# Helical contacts in a minibinder for a DUF86 protein

The starting design is a 71-residue minibinder that lays two helices against a DUF86 domain-containing protein from Thermoplasmata.

Target sequence: MVPGVLKTLQLTVHEREWMEGIVLSAAYLEAYALGKLKDFFMVAGRKPFDEELEKLNFNQITVMMLALNLIDERTCREMQKVKKTRNRLIRHRVLIPKLHQRKCLHLIEDTIHILERWGAA

Starting binder sequence: MTEEEKKIIVLFKIVKEFNEKFDVSPEKFADFIRGLLQLPLDGLREVLDALLNNDEMTADEHSEMVKRLAQ

Computed backbone of the complex, before any changes:
């Protein structure tokens, strides 16, 4: 049985796998937000904009979600923090791992709450 | 493709080309996009013309988007 996205993120928090947790958080937020955009732009059971929507990056998806009132400004800022932290972790070696670990674990927990509100399993 | 679908495609291109290109917050850019969503096609055309006239859109970008609105 493959665990759902919520259980997967919860496991990264419990096992303190903060780098994997941040990478997965950004990926799950992007995928679920994109899914909500595709549903929003569905026309009579068709999804005519899926190809164009799939070309949007994380920031562009987030701005569209905010423009459509699918997220509030606080959620927008939380999503952008996750994306920025993922990018920082990819580009940099961590010199103070414990400080980054606590920040990352909080961001993963915030992501869990966002995905719960979006109906993820 | 309907006129509304053409408008939505052009809107996505504006988001792709101009997100982070203006010196404005994500919230202000979202307000701009929200406004575009409510415009008819000729209103969106006026915005494209204004972006060109203010040198915020190149002539090539403008021509491509105008073509998509006309098709």

Helix 1 of the binder covers a largely hydrophobic surface formed by target F41, F49, L53 and M64, with polar contacts at either end. Helix 2 rests on target V63, L66 and A67. Every structure and binding outcome here comes from computation, and nothing has been measured.

All replacements are in the binder. Each mutant is made from, and compared with, the incumbent, the best design so far, and its replacements carry forward only if it takes that place.

## The faces of the two helices

R34Y replaces an arginine that lies against target A67 and hydrogen-bonds to the backbone of L66 and A67. The mutant is predicted to weaken binding. Tyrosine only grazes target A67 and N69, and the lost backbone hydrogen bonds are the likely cost.

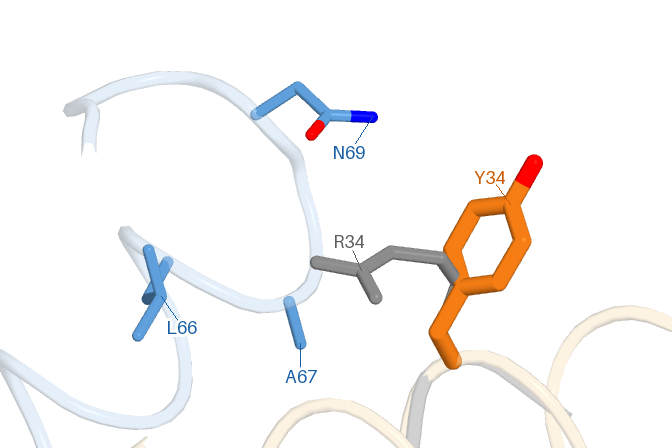
R34Y beside target L66, A67 and N69, with the old side chain gray, the new one orange and target residues blue. Only one of the repeated predictions is pictured each time, with dashes for its possible hydrogen bonds; only those that persist from model to model count as bonds in the text.

In helix 1, F12R changes a ring that packs against target F41, F49, E52 and L53. Predicted binding is much weaker, and no reliable pose emerges. A charged group is probably hard to accommodate among these mostly nonpolar neighbors, even with a glutamate nearby.

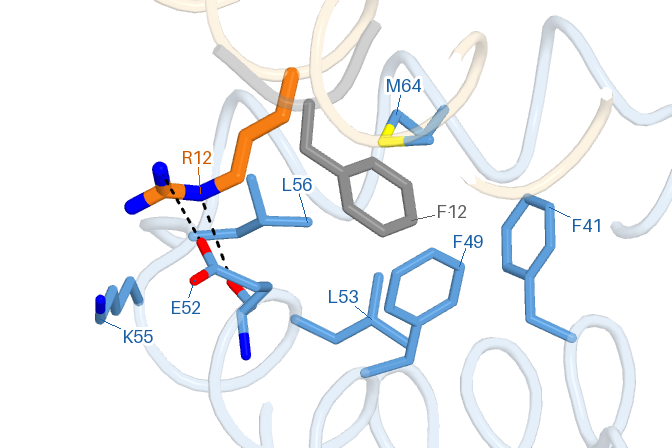
F12R with target F41, F49, E52, L53, K55, L56 and M64.

A30I enlarges an alanine that sits on target L66 and A67. This is predicted to weaken binding severely. The complex cannot be modelled with confidence, but a plausible reading is that the helices approach too closely here to admit isoleucine.

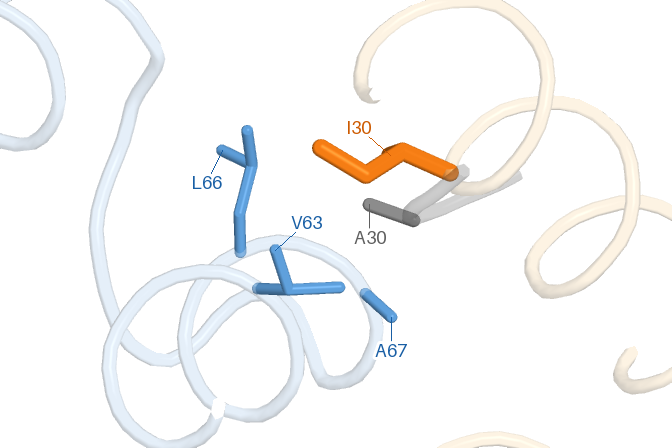
A30I opposite target V63, L66 and A67.

## The polar edge and the surface around target V63

N19Y/E20L alters two neighbors: N19 touches target Q60, and E20 hydrogen-bonds to target N59. A large loss of binding is predicted. Y19 lies against target N59 and V63, while L20 finds no stable partner. This edge may prefer compact polar groups, though the two effects cannot be separated.

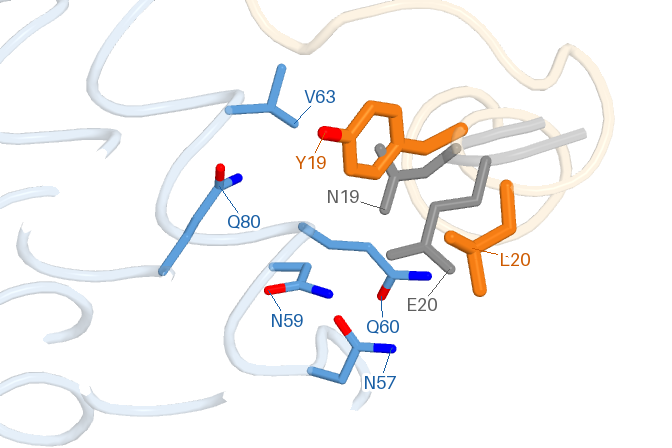
N19Y/E20L near target N57, N59, Q60, V63 and Q80.

I33T shortens a side chain resting on target A67. The replacement is predicted to weaken binding. Threonine still touches A67, and binder K16 gains packing against target Q60. The smaller, more polar side chain presumably covers the nonpolar surface less well. The starting design remains the incumbent.

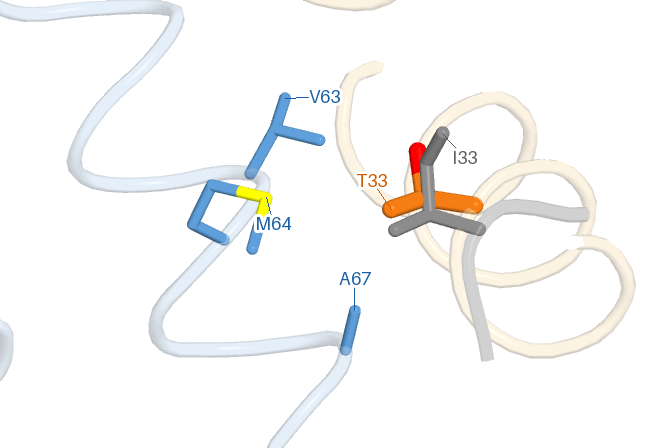
I33T facing target V63, M64 and A67.

F29Q/R34E replaces both the ring on target V63 and the arginine bonded to the backbone of target L66 and A67. Binding is predicted to weaken sharply, with no dependable pose. Glutamate cannot donate hydrogen bonds as arginine does, and glutamine offers less nonpolar surface, so either could contribute.

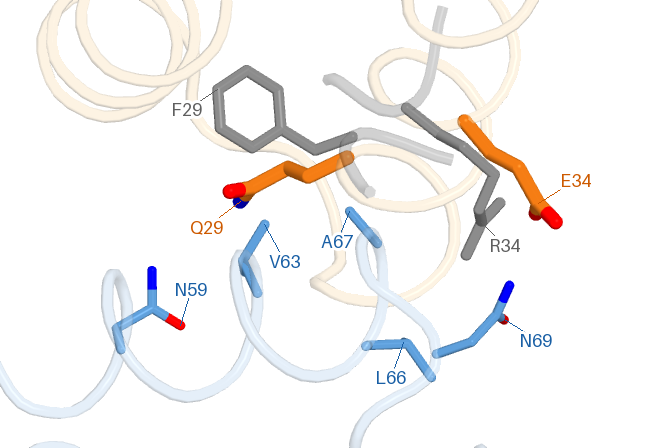
F29Q/R34E with target N59, V63, L66, A67 and N69.

## The hydrophobic patch and its neighbors

F12L puts an aliphatic side chain in place of the ring that meets target F41, F49, E52 and L53. It is predicted to strengthen binding, and the mutant becomes the incumbent. Leucine keeps target E52 and L53 and reaches M64, giving up the two phenylalanines. Binder K13 gains a salt bridge to target E52, though it also nears the like-charged K55, and binder K16 leaves target L56. Leucine may fit the site better while keeping the nonpolar character that arginine lacks.

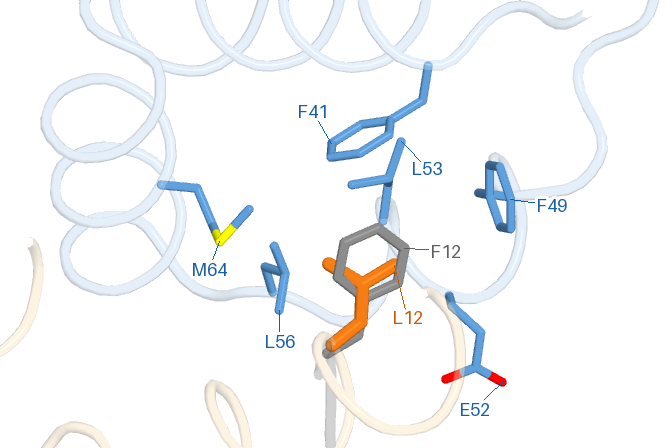
F12L among target F41, F49, E52, L53, L56 and M64.

F29H/L52K changes the ring on target V63 together with a helix 3 leucine that has no lasting target contact. The prediction is stronger binding, so both replacements carry forward. H29 stays on V63, and binder K52 remains unengaged. Binder N19 now hydrogen-bonds to target Q60, K16 packs against that glutamine in place of V15, and P26 meets target C76, while the K13 salt bridge disappears. The binder may have settled slightly differently, but neither replacement can be credited alone.

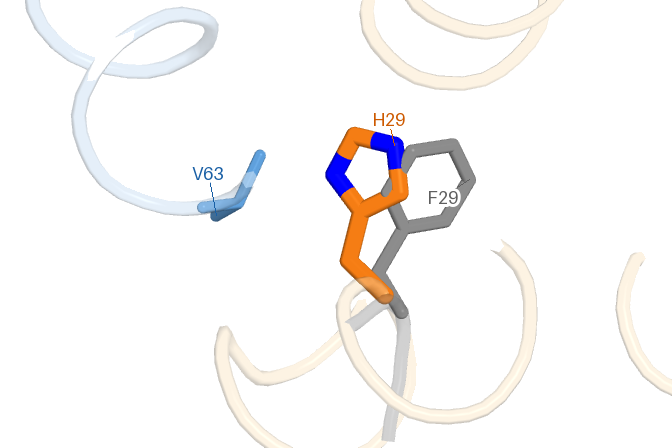
F29H beside target V63.

H29L/L37N replaces the histidine on target V63 and a leucine that only brushes target L68. This pair is predicted to weaken binding greatly. L29 and N37 keep those same contacts, but binder K16 loses target Q60 and P26 loses target C76. Position 29 may favor a flat ring, or L37 may support the binder's fold; the contacts do not decide the matter.

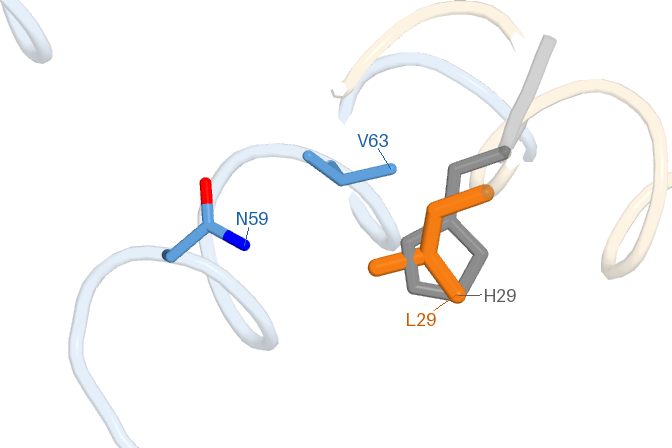
H29L near target N59 and V63.

## Helix 2 against target L66 and A67

A30V adds two methyl groups to the alanine on target L66 and A67. Weaker binding is predicted. Valine also reaches target V63, and binder R34 gains a hydrogen bond to target N69, but binder P26 leaves target C76. The added bulk probably displaces the start of helix 2, so a new contact need not mean a better fit.

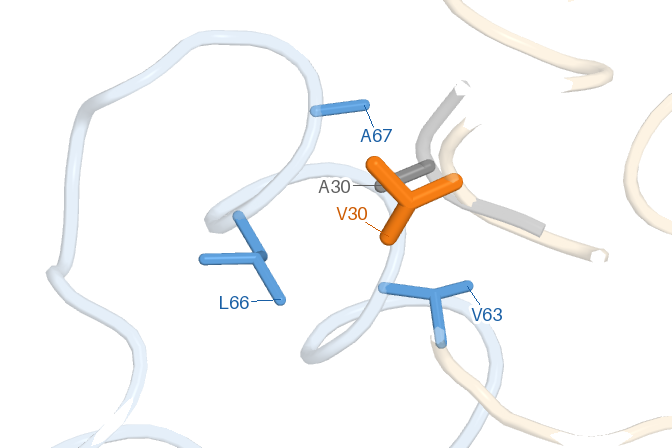
A30V against target V63, L66 and A67.

R34V exchanges the arginine bonded to the backbone of target L66 and A67 for a short hydrophobe. The predicted weakening is large. Valine still packs against A67 but has no side-chain hydrogen-bond donor. As with tyrosine, the result suggests that touching this spot cannot substitute for bonding to its backbone.

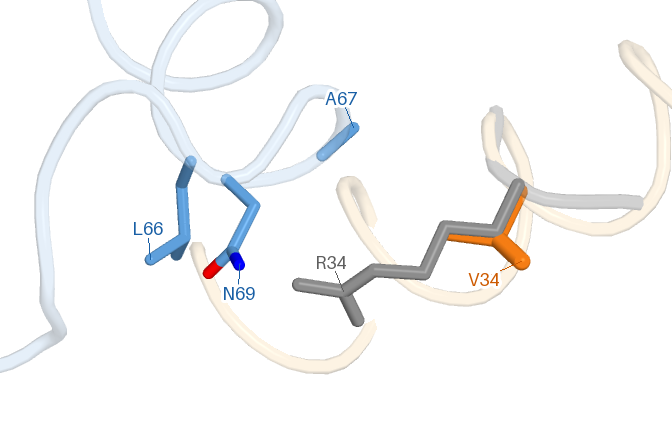
R34V with target L66, A67 and N69.

A30M places a long, flexible side chain where alanine meets target L66 and A67. It is predicted to weaken binding substantially. Methionine keeps both contacts and binder R34 bonds to target N69, yet binder V15 loses target M64 and P26 loses target C76. Since branched and unbranched replacements all fare poorly, size is the likely problem.

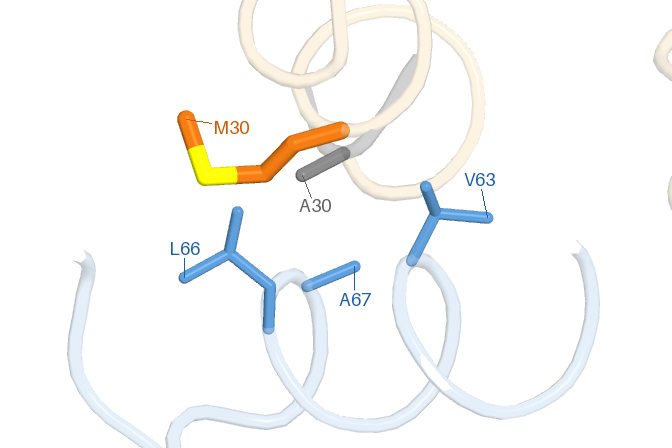
A30M with target V63, L66 and A67.

## Charged and peripheral positions

E5V/I33D acts on both helices. E5 forms a salt bridge with target R46 and touches F49, while I33 in the incumbent packs against target V63, M64 and A67. The mutant is predicted to bind far more weakly and has no trustworthy pose. Burying aspartate is probably costly, in keeping with the threonine result, but the removal of the salt bridge may also matter.

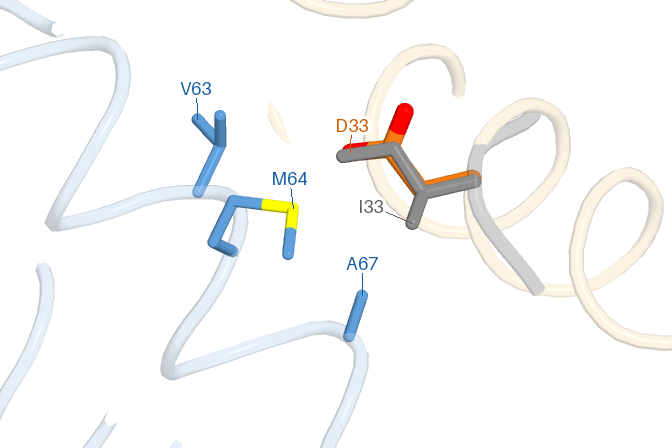
I33D, with the mutant laid onto the earlier design's pose, beside target V63, M64 and A67.

K13D/K16M/N19D/H29F changes K13, which touches target E52; K16 and N19, which meet target Q60, the latter through a hydrogen bond; and H29, which lies on target V63. Together they are predicted to strengthen binding, and this mutant takes over as the incumbent.

M16 packs against target K55 and L56, D19 hydrogen-bonds to both N59 and Q60, and F29 retains V63. Binder L12 adds target L56, while V15 moves from target M64 to Q60. Better nonpolar coverage and a carboxylate accepting bonds from both amides could explain the gain, although no replacement is isolated. D13 sits near the like-charged target E52 and may simply be tolerated.

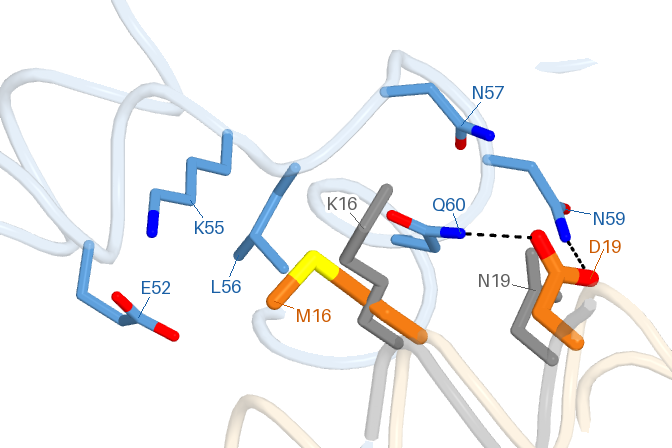
K16M/N19D with target E52, K55, L56, N57, N59 and Q60.

L11S/P26S substitutes serines for the leucine on target M64 and the proline on target C76. Predicted binding is essentially unchanged, and the incumbent stays. S11 has no steady partner, S26 only skims target V63, L66, C76 and Q80, and binder E27 stops packing against target E73. These contacts appear to contribute little, unless opposing effects cancel.

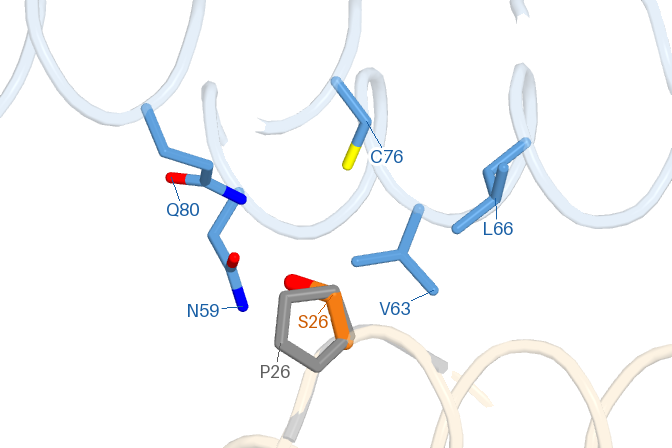
P26S near target N59, V63, L66, C76 and Q80.

L12F/V15S replaces the leucine on target E52, L53, L56 and M64 and the valine on target Q60. The combination is predicted to weaken binding. F12 keeps the leucine's partners and adds target F41 and F49, but S15 hardly reaches Q60 or M64. Binder L37 gains target L68, while P26 and E27 lose their packing on target C76 and E73. The result agrees with the earlier preference for leucine, though the serine may share responsibility.

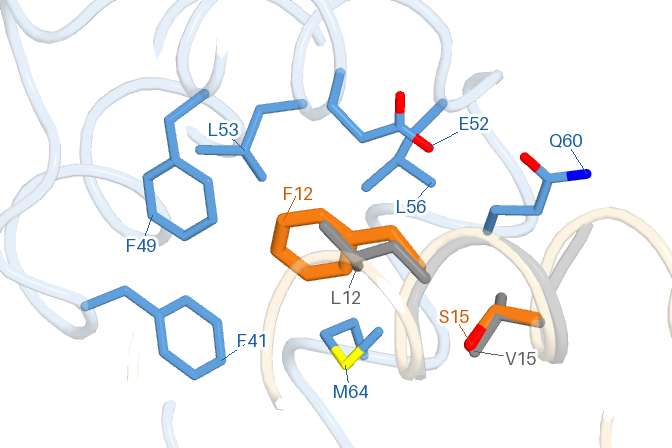
L12F/V15S among target F41, F49, E52, L53, L56, Q60 and M64.

E27D shortens a glutamate that touches target E73 despite their like charges. Binding is predicted to stay about the same, so the replacement is not kept. Aspartate loses the packing but remains near E73, suggesting that side-chain length matters little here.

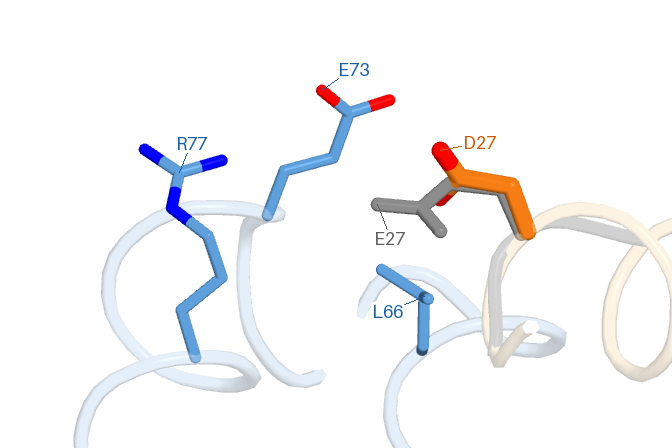
E27D with target L66, E73 and R77.

## The interface as a whole

The best design carries F12L/K13D/K16M/N19D/L52K, with position 29 back to its original phenylalanine. It is predicted to bind much more strongly than the starting design, and its interface is modelled with confidence.

Final binder sequence: MTEEEKKIIVLLDIVMEFDEKFDVSPEKFADFIRGLLQLPLDGLREVLDALKNNDEMTADEHSEMVKRLAQ

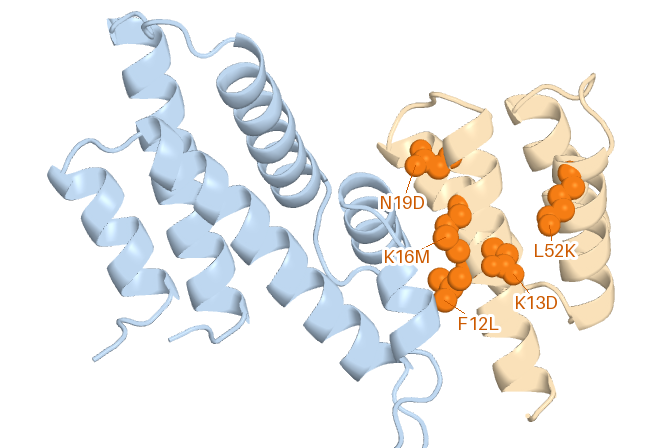
The final complex, with the target pale blue, the binder pale orange and side chains that differ from the start as orange spheres.

On binder helix 1, the predictions favor leucine at position 12, against target L53, L56 and M64, over phenylalanine and especially arginine. M16 on target K55 and L56 and D19 at target N59 and Q60 are favored as part of a group. The best design also retains E5 at target R46, I8 and I9 on target F49, and V15 on target Q60, though none is tested alone.

On helix 2, the predictions favor a ring at position 29 over target V63, with less certainty because it always changes in company. Clearer preferences are a small alanine at 30, a nonpolar isoleucine at 33, and an arginine at 34 that bonds to the backbone of target L66 and A67. Binder positions 11, 26 and 27 appear more forgiving. The changes to avoid, as modelled, are added bulk at 30, charge at 12, polarity at 33 and loss of the hydrogen bonds at 34.